The target was a glutaredoxin family protein.

Target sequence: MPNITLTLIGKPSCHLCDDARLVVNDVVAQLHSADSPAIDPGVSRLIVRELSIETDRALFDEYWEQIPVLLINGKVHNFWRIDPVRLTNSLKELL

Starting nanobody (VHH), numbered sequentially along the chain: QVQLQESGGGLVQAGGSLRVSCAASGRKLSGLINAWFRQAPGKEREFLAAMDRDGNTDYGDSVRGRFTISRDYAKNSVDLQLDGLRPEDTAVYYCAARVIVYESYDERHFAYWGQGTQVTVSS

Predicted structure:
Amino acid sequence: MPNITLTLIGKPSCHLCDDARLVVNDVVAQLHSADSPAIDPGVSRLIVRELSIETDRALFDEYWEQIPVLLINGKVHNFWRIDPVRLTNSLKELL
Amino acid sequence: QVQLQESGGGLVQAGGSLRVSCAASGRKLSGLINAWFRQAPGKEREFLAAMDRDGNTDYGDSVRGRFTISRDYAKNSVDLQLDGLRPEDTAVYYCAARVIVYESYDERHFAYWGQGTQVTVSS
Repeated sequence: MPNITLTLIGKPSCHLCDDARLVVNDVVAQLHSADSPAIDPGVSRLIVRELSIETDRALFDEYWEQIPVLLINGKVHNFWRIDPVRLTNSLKELL
Repeated sequence: QVQLQESGGGLVQAGGSLRVSCAASGRKLSGLINAWFRQAPGKEREFLAAMDRDGNTDYGDSVRGRFTISRDYAKNSVDLQLDGLRPEDTAVYYCAARVIVYESYDERHFAYWGQGTQVTVSS
């Protein structure tokens, strides 16, 4: 089974980016929880990348007005604010 | 919920060695990605070493070859062996853990932190 890659694109000193990271962390951690029986013990298939527009010209050119951006397997899931229920449901469909 | 507690810090002469330990509770080490960081006064927290769930290790450039991360699964602890110590290694040493697989060892990617243990290296 291929990995599911979450890519969080933001920049340093960005409160919305920090908020988005916390949502991603909470959702992914909940999916690894022993209290979440819907998830295979091999949930390590979920890989998170955090990238910055400040160190990548292509990301800057594409996303500078829209950060934070969350991609799931390269496809935009959300701009700015992430709904944790929606993210959870999207990830469960891919697992 | 994971709780971490460091021990083993202290005062040591330059060139000496010290072993710091991190006792983990609430989850077995096999379910964790573990790291050590340090912070000297007035400086940002610096990544030192990590061990992933498979036991693969990674080290910060400033400590590669001098520090060694290891686990004791029976004690559920993560240790950092500090060799060839220099005055510049003086800092508070922090144990950290996460369950999430991130591609990097940014401090913001770790959810669980110990209180820190002071290591002081005299010249």

All structures and binding effects were model predictions, and experiments might show something different.

## Trial 1: I100H+Y102V

I100H+Y102V, in the binder's CDR3, was strongly disfavored by the calculation. In the starting template, I100 lay against target helix residues N25, V28 and A29, while Y102 hydrogen-bonded to N25 and packed against both N25 and strand residue V48. The variant could not be placed reliably. A polar ring on a largely nonpolar patch and the loss of the tyrosine's reach were both plausible causes.

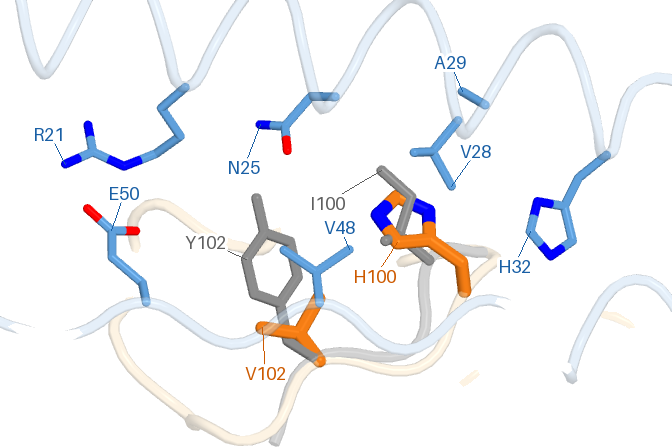
I100H+Y102V laid onto the template's pose near target N25, V28, A29 and V48, with old side chains gray, new ones orange and target residues blue. Here and below, any dashes link polar atoms that lie close in one sampled model; some don't hold up in repeat predictions, and the text doesn't count them.

## Trial 2: R108W

R108W in CDR3 was predicted to be highly damaging. Binder R108 had rested against target R21 despite their shared positive charge. Tryptophan removed that potential repulsion, yet no dependable binding mode emerged, suggesting that a rigid indole was a poor substitute for the long, flexible arginine.

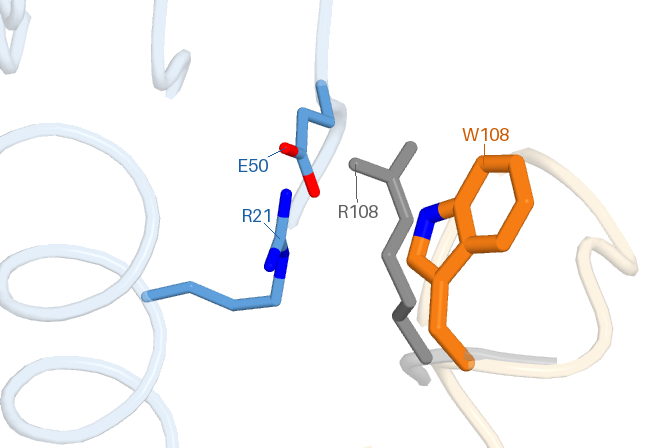
R108W with target R21 and E50.

## Trial 3: A111M

The calculation favored A111M. Alanine at this CDR3 position had made no persistent contact with the target, whereas methionine reached N25 on the helix. The longer side chain probably extended the packed surface without disturbing its neighbors. The variant became the template.

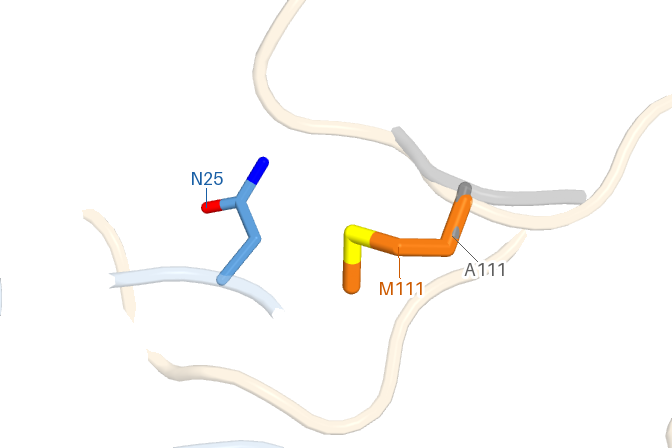
A111M with target N25.

## Trial 4: Y102A

Y102A was predicted to destabilize the complex severely. Alanine could supply neither the tyrosine's hydrogen bond to target N25 nor its broad packing against N25 and V48, and the binder's position became uncertain. This single mutation pointed to Y102 as an anchor spanning the target's helix and strand.

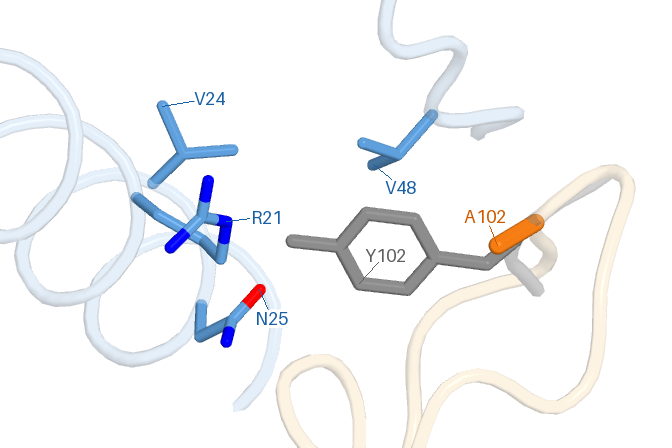
Y102A with target R21, V24, N25 and V48.

## Trial 5: R27M

R27M, in CDR1, was disfavored. Binder R27 had only grazed target S33 and P37, and methionine made similarly faint contact with A34. Such marginal contacts did not explain the result, although a charged side chain may have suited this peripheral site better than a hydrophobic one.

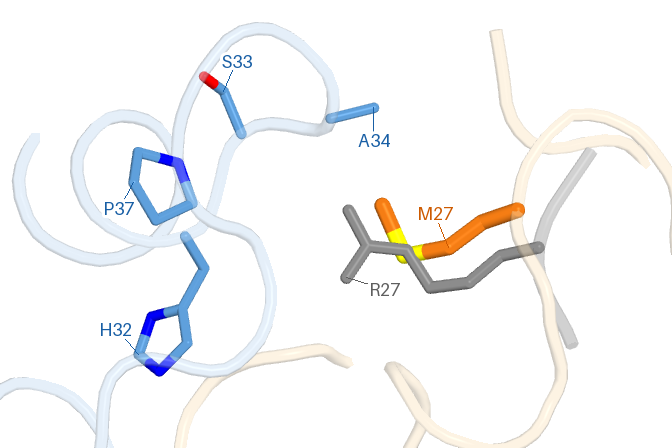
R27M with target H32, S33, A34 and P37.

## Trial 6: E103G

A large destabilization was predicted for E103G. In the template, CDR3 residue E103 packed against target I47 and R49, formed a salt bridge with R49 and shared a backbone hydrogen bond with V48. The glycine variant had no well-defined pose. Besides removing the charge and packing, glycine may have made the loop too flexible to stay aligned with the target strand.

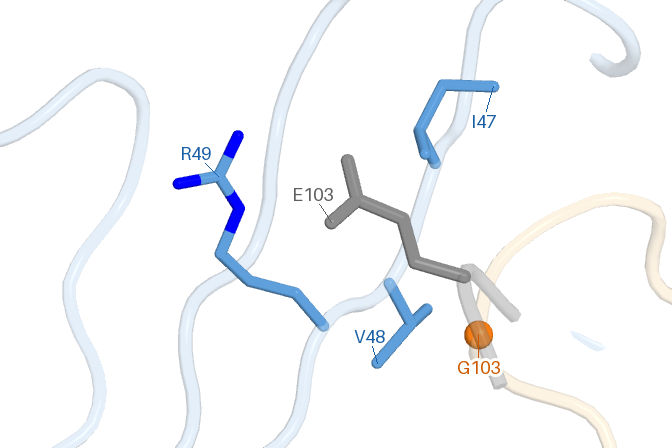
E103G laid onto the template's pose beside target I47, V48 and R49.

## Trial 7: I100F

I100F was strongly disfavored by the calculation. Phenylalanine preserved the hydrophobic character of the isoleucine that had contacted target N25, V28 and A29, but the complex could no longer be modelled with confidence. The helix surface probably left too little room for an aromatic ring, which would also fit the result with histidine in trial 1.

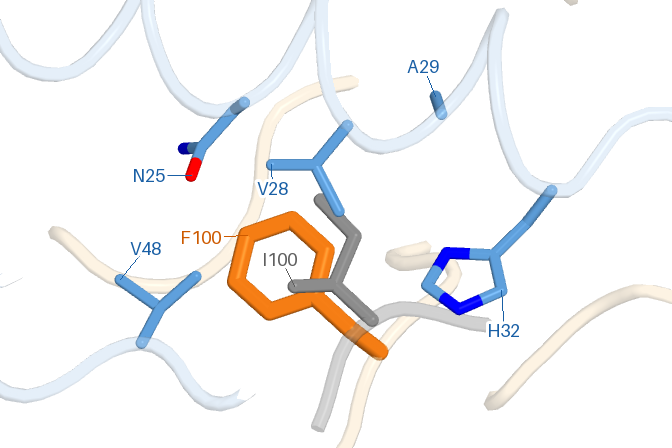
I100F with target N25, V28, A29, H32 and V48.

## Trial 8: Y102E+R108K

The combination Y102E+R108K was predicted to be very damaging. Glutamate put a negative charge where the tyrosine ring had met target N25 and V48, and lysine kept a positive charge beside target R21 while dropping the flat guanidinium group. No reliable pose was obtained. Given trial 4, losing the tyrosine could have been sufficient, so the effect of lysine remained unknown.

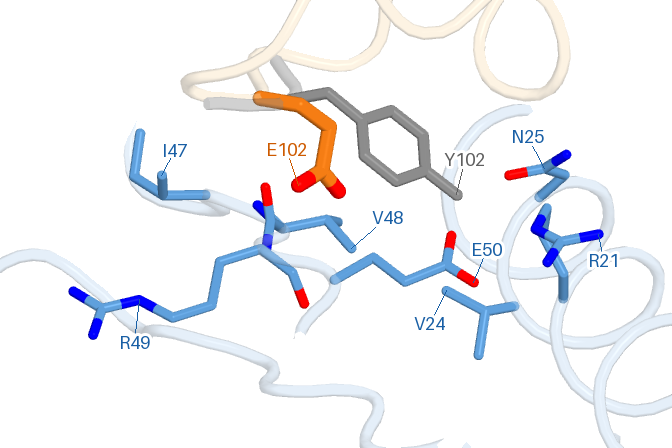
Y102E laid onto the template's pose near target R21, V24, N25, V48 and E50.

## Trial 9: V99M

V99M in CDR3 was predicted to destabilize the complex. Methionine lay against the same target residues as valine, A29 and H32, but neighboring binder residue I100 lost contact with A29 and picked up V48. The longer side chain thus found no new partner and seemed to nudge the loop out of its preferred fit.

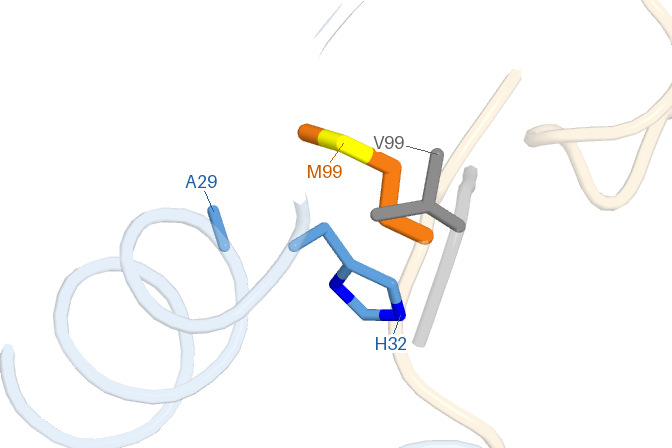
V99M with target A29 and H32.

## Trial 10: V99L+R108H

The calculation heavily disfavored V99L+R108H. Leucine enlarged the side chain facing target A29 and H32, while histidine shortened the one lying against R21 and largely removed its charge. The binder adopted no clear position. Both sites had already proved sensitive to substitution, and the contributions could not be separated.

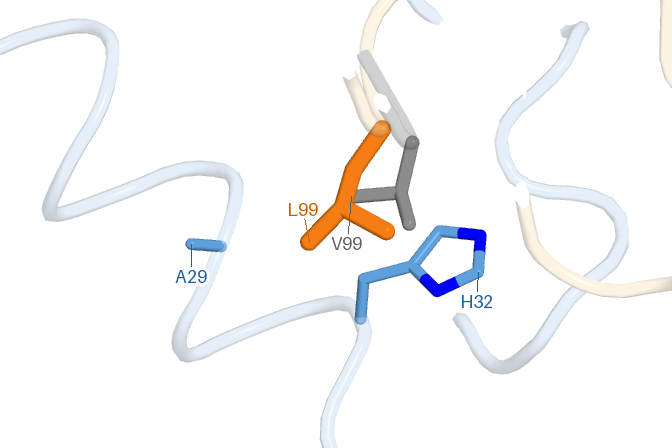
V99L with target A29 and H32.

## Trial 11: V101D+Y102R

V101D+Y102R was predicted to be severely damaging. Binder V101, in CDR3, had packed against target I47 and formed a backbone hydrogen bond with V48, next to the Y102 contacts with N25 and V48. With both residues charged, the predicted arrangement was unreliable. Burying charges against this nonpolar stretch of strand would probably have been costly, although neither mutation was tested alone.

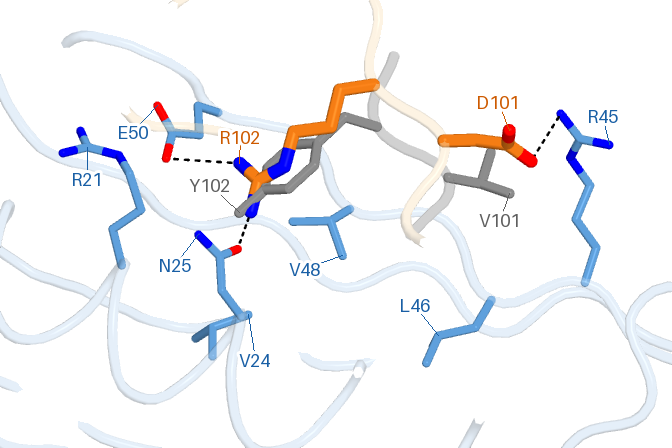
V101D+Y102R with target R21, N25, R45, L46, V48 and E50.

## Trial 12: E103Y

E103Y was predicted to destabilize the complex greatly. Tyrosine offered ample surface for packing against target I47 and R49 but could not replace the salt bridge to R49, and no convincing pose resulted. Since both glycine and tyrosine were damaging here, the negative charge appeared to matter in this template.

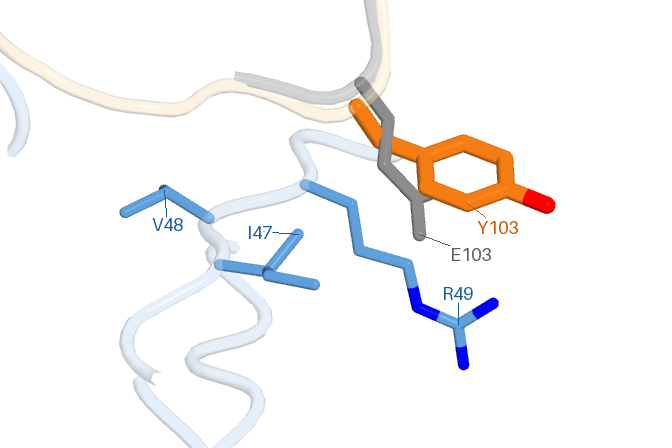
E103Y with target I47, V48 and R49.

## Trial 13: I100P

I100P was predicted to be advantageous. The pose shifted, and proline lay against target H32 instead of N25, V28 and A29. Binder V99 and V101 both gained contact with V28, and binder R27 formed a hydrogen bond to the backbone of H32. In exchange, V101 left I47, and E103 lost its packing on R49 and its backbone hydrogen bond to V48.

The compact proline ring may have restrained CDR3 in a shape that let the flanking valines settle onto the helix. The variant was carried forward as the template.

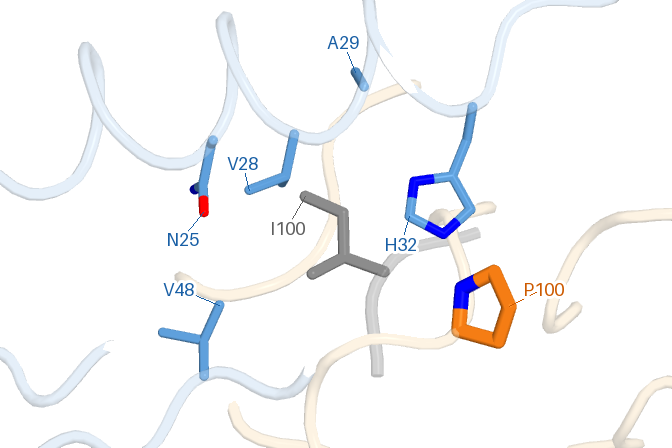
I100P with target N25, V28, A29, H32 and V48.

## Trial 14: G31R+S104G

G31R+S104G, in CDR1 and CDR3 respectively, was favored by the calculation. Neither position touched the target consistently, before or after mutation. Elsewhere, binder R108 gained a salt bridge with target E50, and V101 lost its contact with V28. The benefit was probably indirect, perhaps through a loop adjustment that brought the opposite charges together, and could not be assigned to either mutation. Both were kept in the new template.

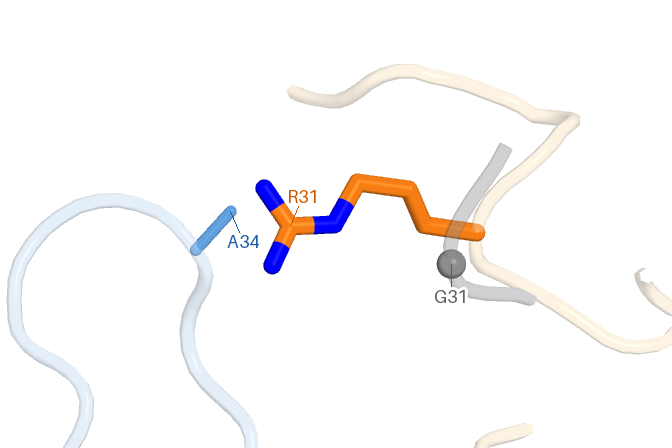
G31R with target A34.

## Trial 15: M111S

M111S was predicted to be damaging. Methionine had packed against target N25, whereas serine only brushed it. Together with the comparison to alanine in trial 3, this suggested that the position needed enough length to reach the helix, and that a small polar group was no replacement even opposite an asparagine.

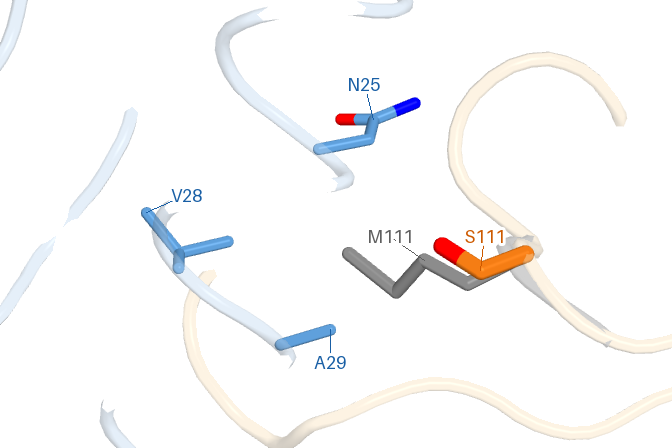
M111S with target N25, V28 and A29.

## Trial 16: R108W+H109Y

The calculation strongly disfavored R108W+H109Y. In this template, binder R108 lay against target R21, hydrogen-bonded through its backbone to N25 and formed a salt bridge with E50, to which CDR3 residue H109 was also hydrogen-bonded. The variant's placement was uncertain. Both partners of E50 had been replaced by bulkier aromatics, but R108W had been damaging alone, so the role of H109Y was unresolved.

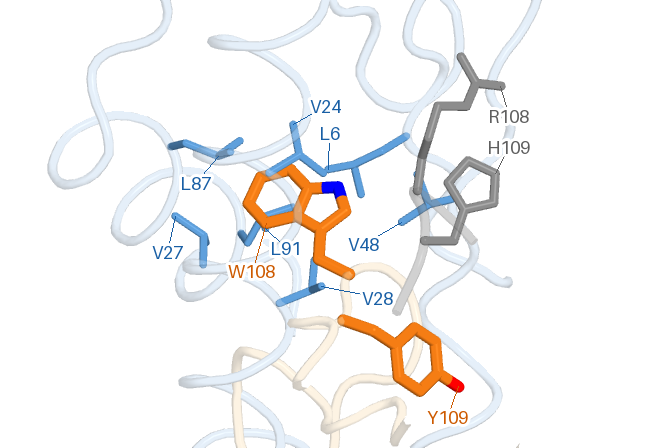
R108W+H109Y laid onto the template's pose, with target residues including V24, V27, V28 and V48.

## Trial 17: I33T+R108W

I33T+R108W was predicted to destabilize the complex substantially. Binder position 33, in CDR1, made no lasting target contact as either residue. W108 kept the packing on R21 and the backbone hydrogen bond to N25 but could not form the E50 salt bridge. Binder Y102 also lost its packing on N25. New contacts from V101 and Y102 to target V28, and from M111 to A29, apparently did not compensate. An indirect effect of I33T could not be excluded.

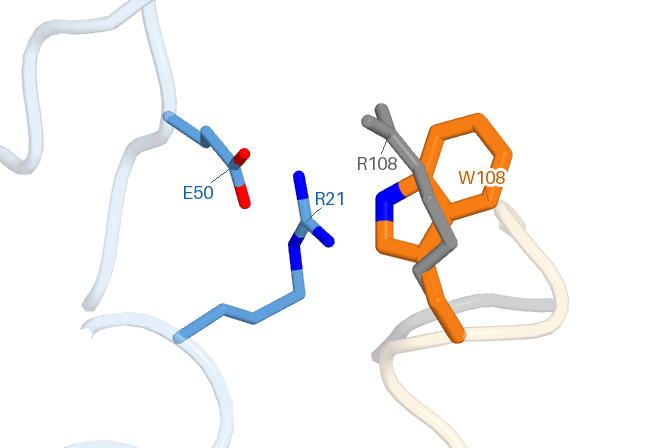
R108W from the I33T+R108W variant, with target R21 and E50.

## Trial 18: V99P+R108W

V99P+R108W was disfavored. Binder V99 had covered target V28, A29 and H32, whereas proline touched only H32, with V101 moving onto V28 and M111 onto A29. W108 again retained the R21 and N25 contacts without the E50 salt bridge. Either loss could have contributed. The penalty was smaller than in the other R108W variants, for reasons the contacts did not reveal.

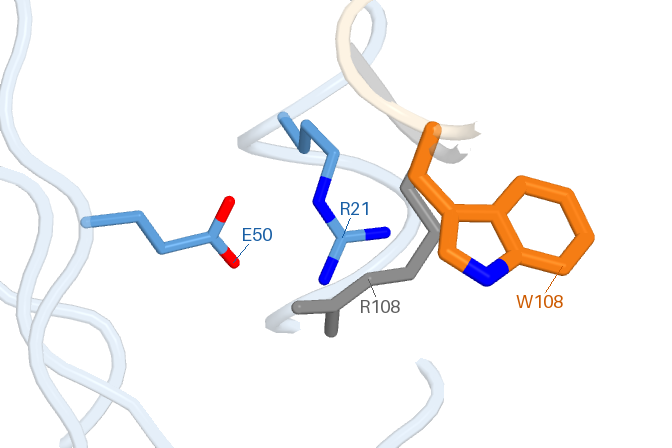
R108W from the V99P+R108W variant, with target R21 and E50.

## Final design

The best design overall was the template from trial 14, carrying G31R+I100P+S104G+A111M. It was strongly favored over the starting nanobody by the calculation, and its interface was predicted with confidence.

Final sequence: QVQLQESGGGLVQAGGSLRVSCAASGRKLSRLINAWFRQAPGKEREFLAAMDRDGNTDYGDSVRGRFTISRDYAKNSVDLQLDGLRPEDTAVYYCAARVPVYEGYDERHFMYWGQGTQVTVSS

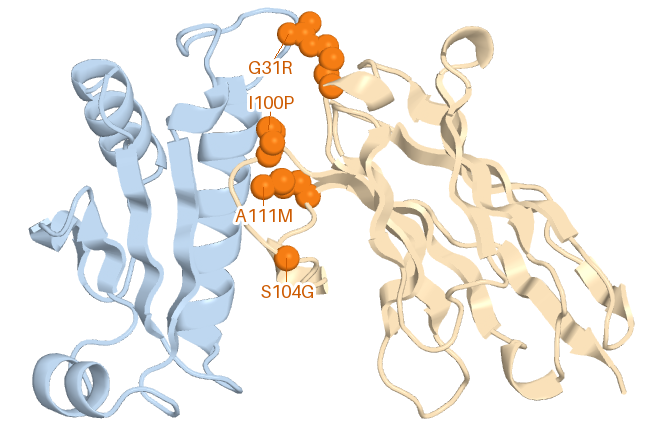
The final complex, with the target pale blue, the binder pale orange and side chains that differ from the start as orange spheres.

## What the predictions favored

The predictions favored a CDR3 lying across the target helix from R21 to H32 and the adjacent strand from L46 to E50. Against V28, A29 and H32, they preferred compact nonpolar binder residues, with valine at 99 and proline at 100. Binder V101 packed against L46 and V48 and formed a backbone hydrogen bond with V48, while R27 of CDR1 hydrogen-bonded to the H32 backbone.

Target N25 was central to the modelled interface. It was best served by tyrosine at binder position 102, which combined a hydrogen bond with packing that extended to V48, and by a long nonpolar side chain, methionine, at 111. Target E50 was paired with a positive charge at 108 and a hydrogen-bonding histidine at 109, and arginine was preferred at 108 despite the nearby target R21. Glutamate at 103, opposite target R49, appeared important in the earlier pose but was not among the final contacts.

The changes to avoid, according to the predictions, were larger side chains at 99, aromatic rings at 100, short side chains at 111, methionine at 27, and replacement of Y102 or R108. Removing the charge at 103 was disfavored in the earlier pose, and charged residues at 101 and 102 were disfavored in the combinations tested.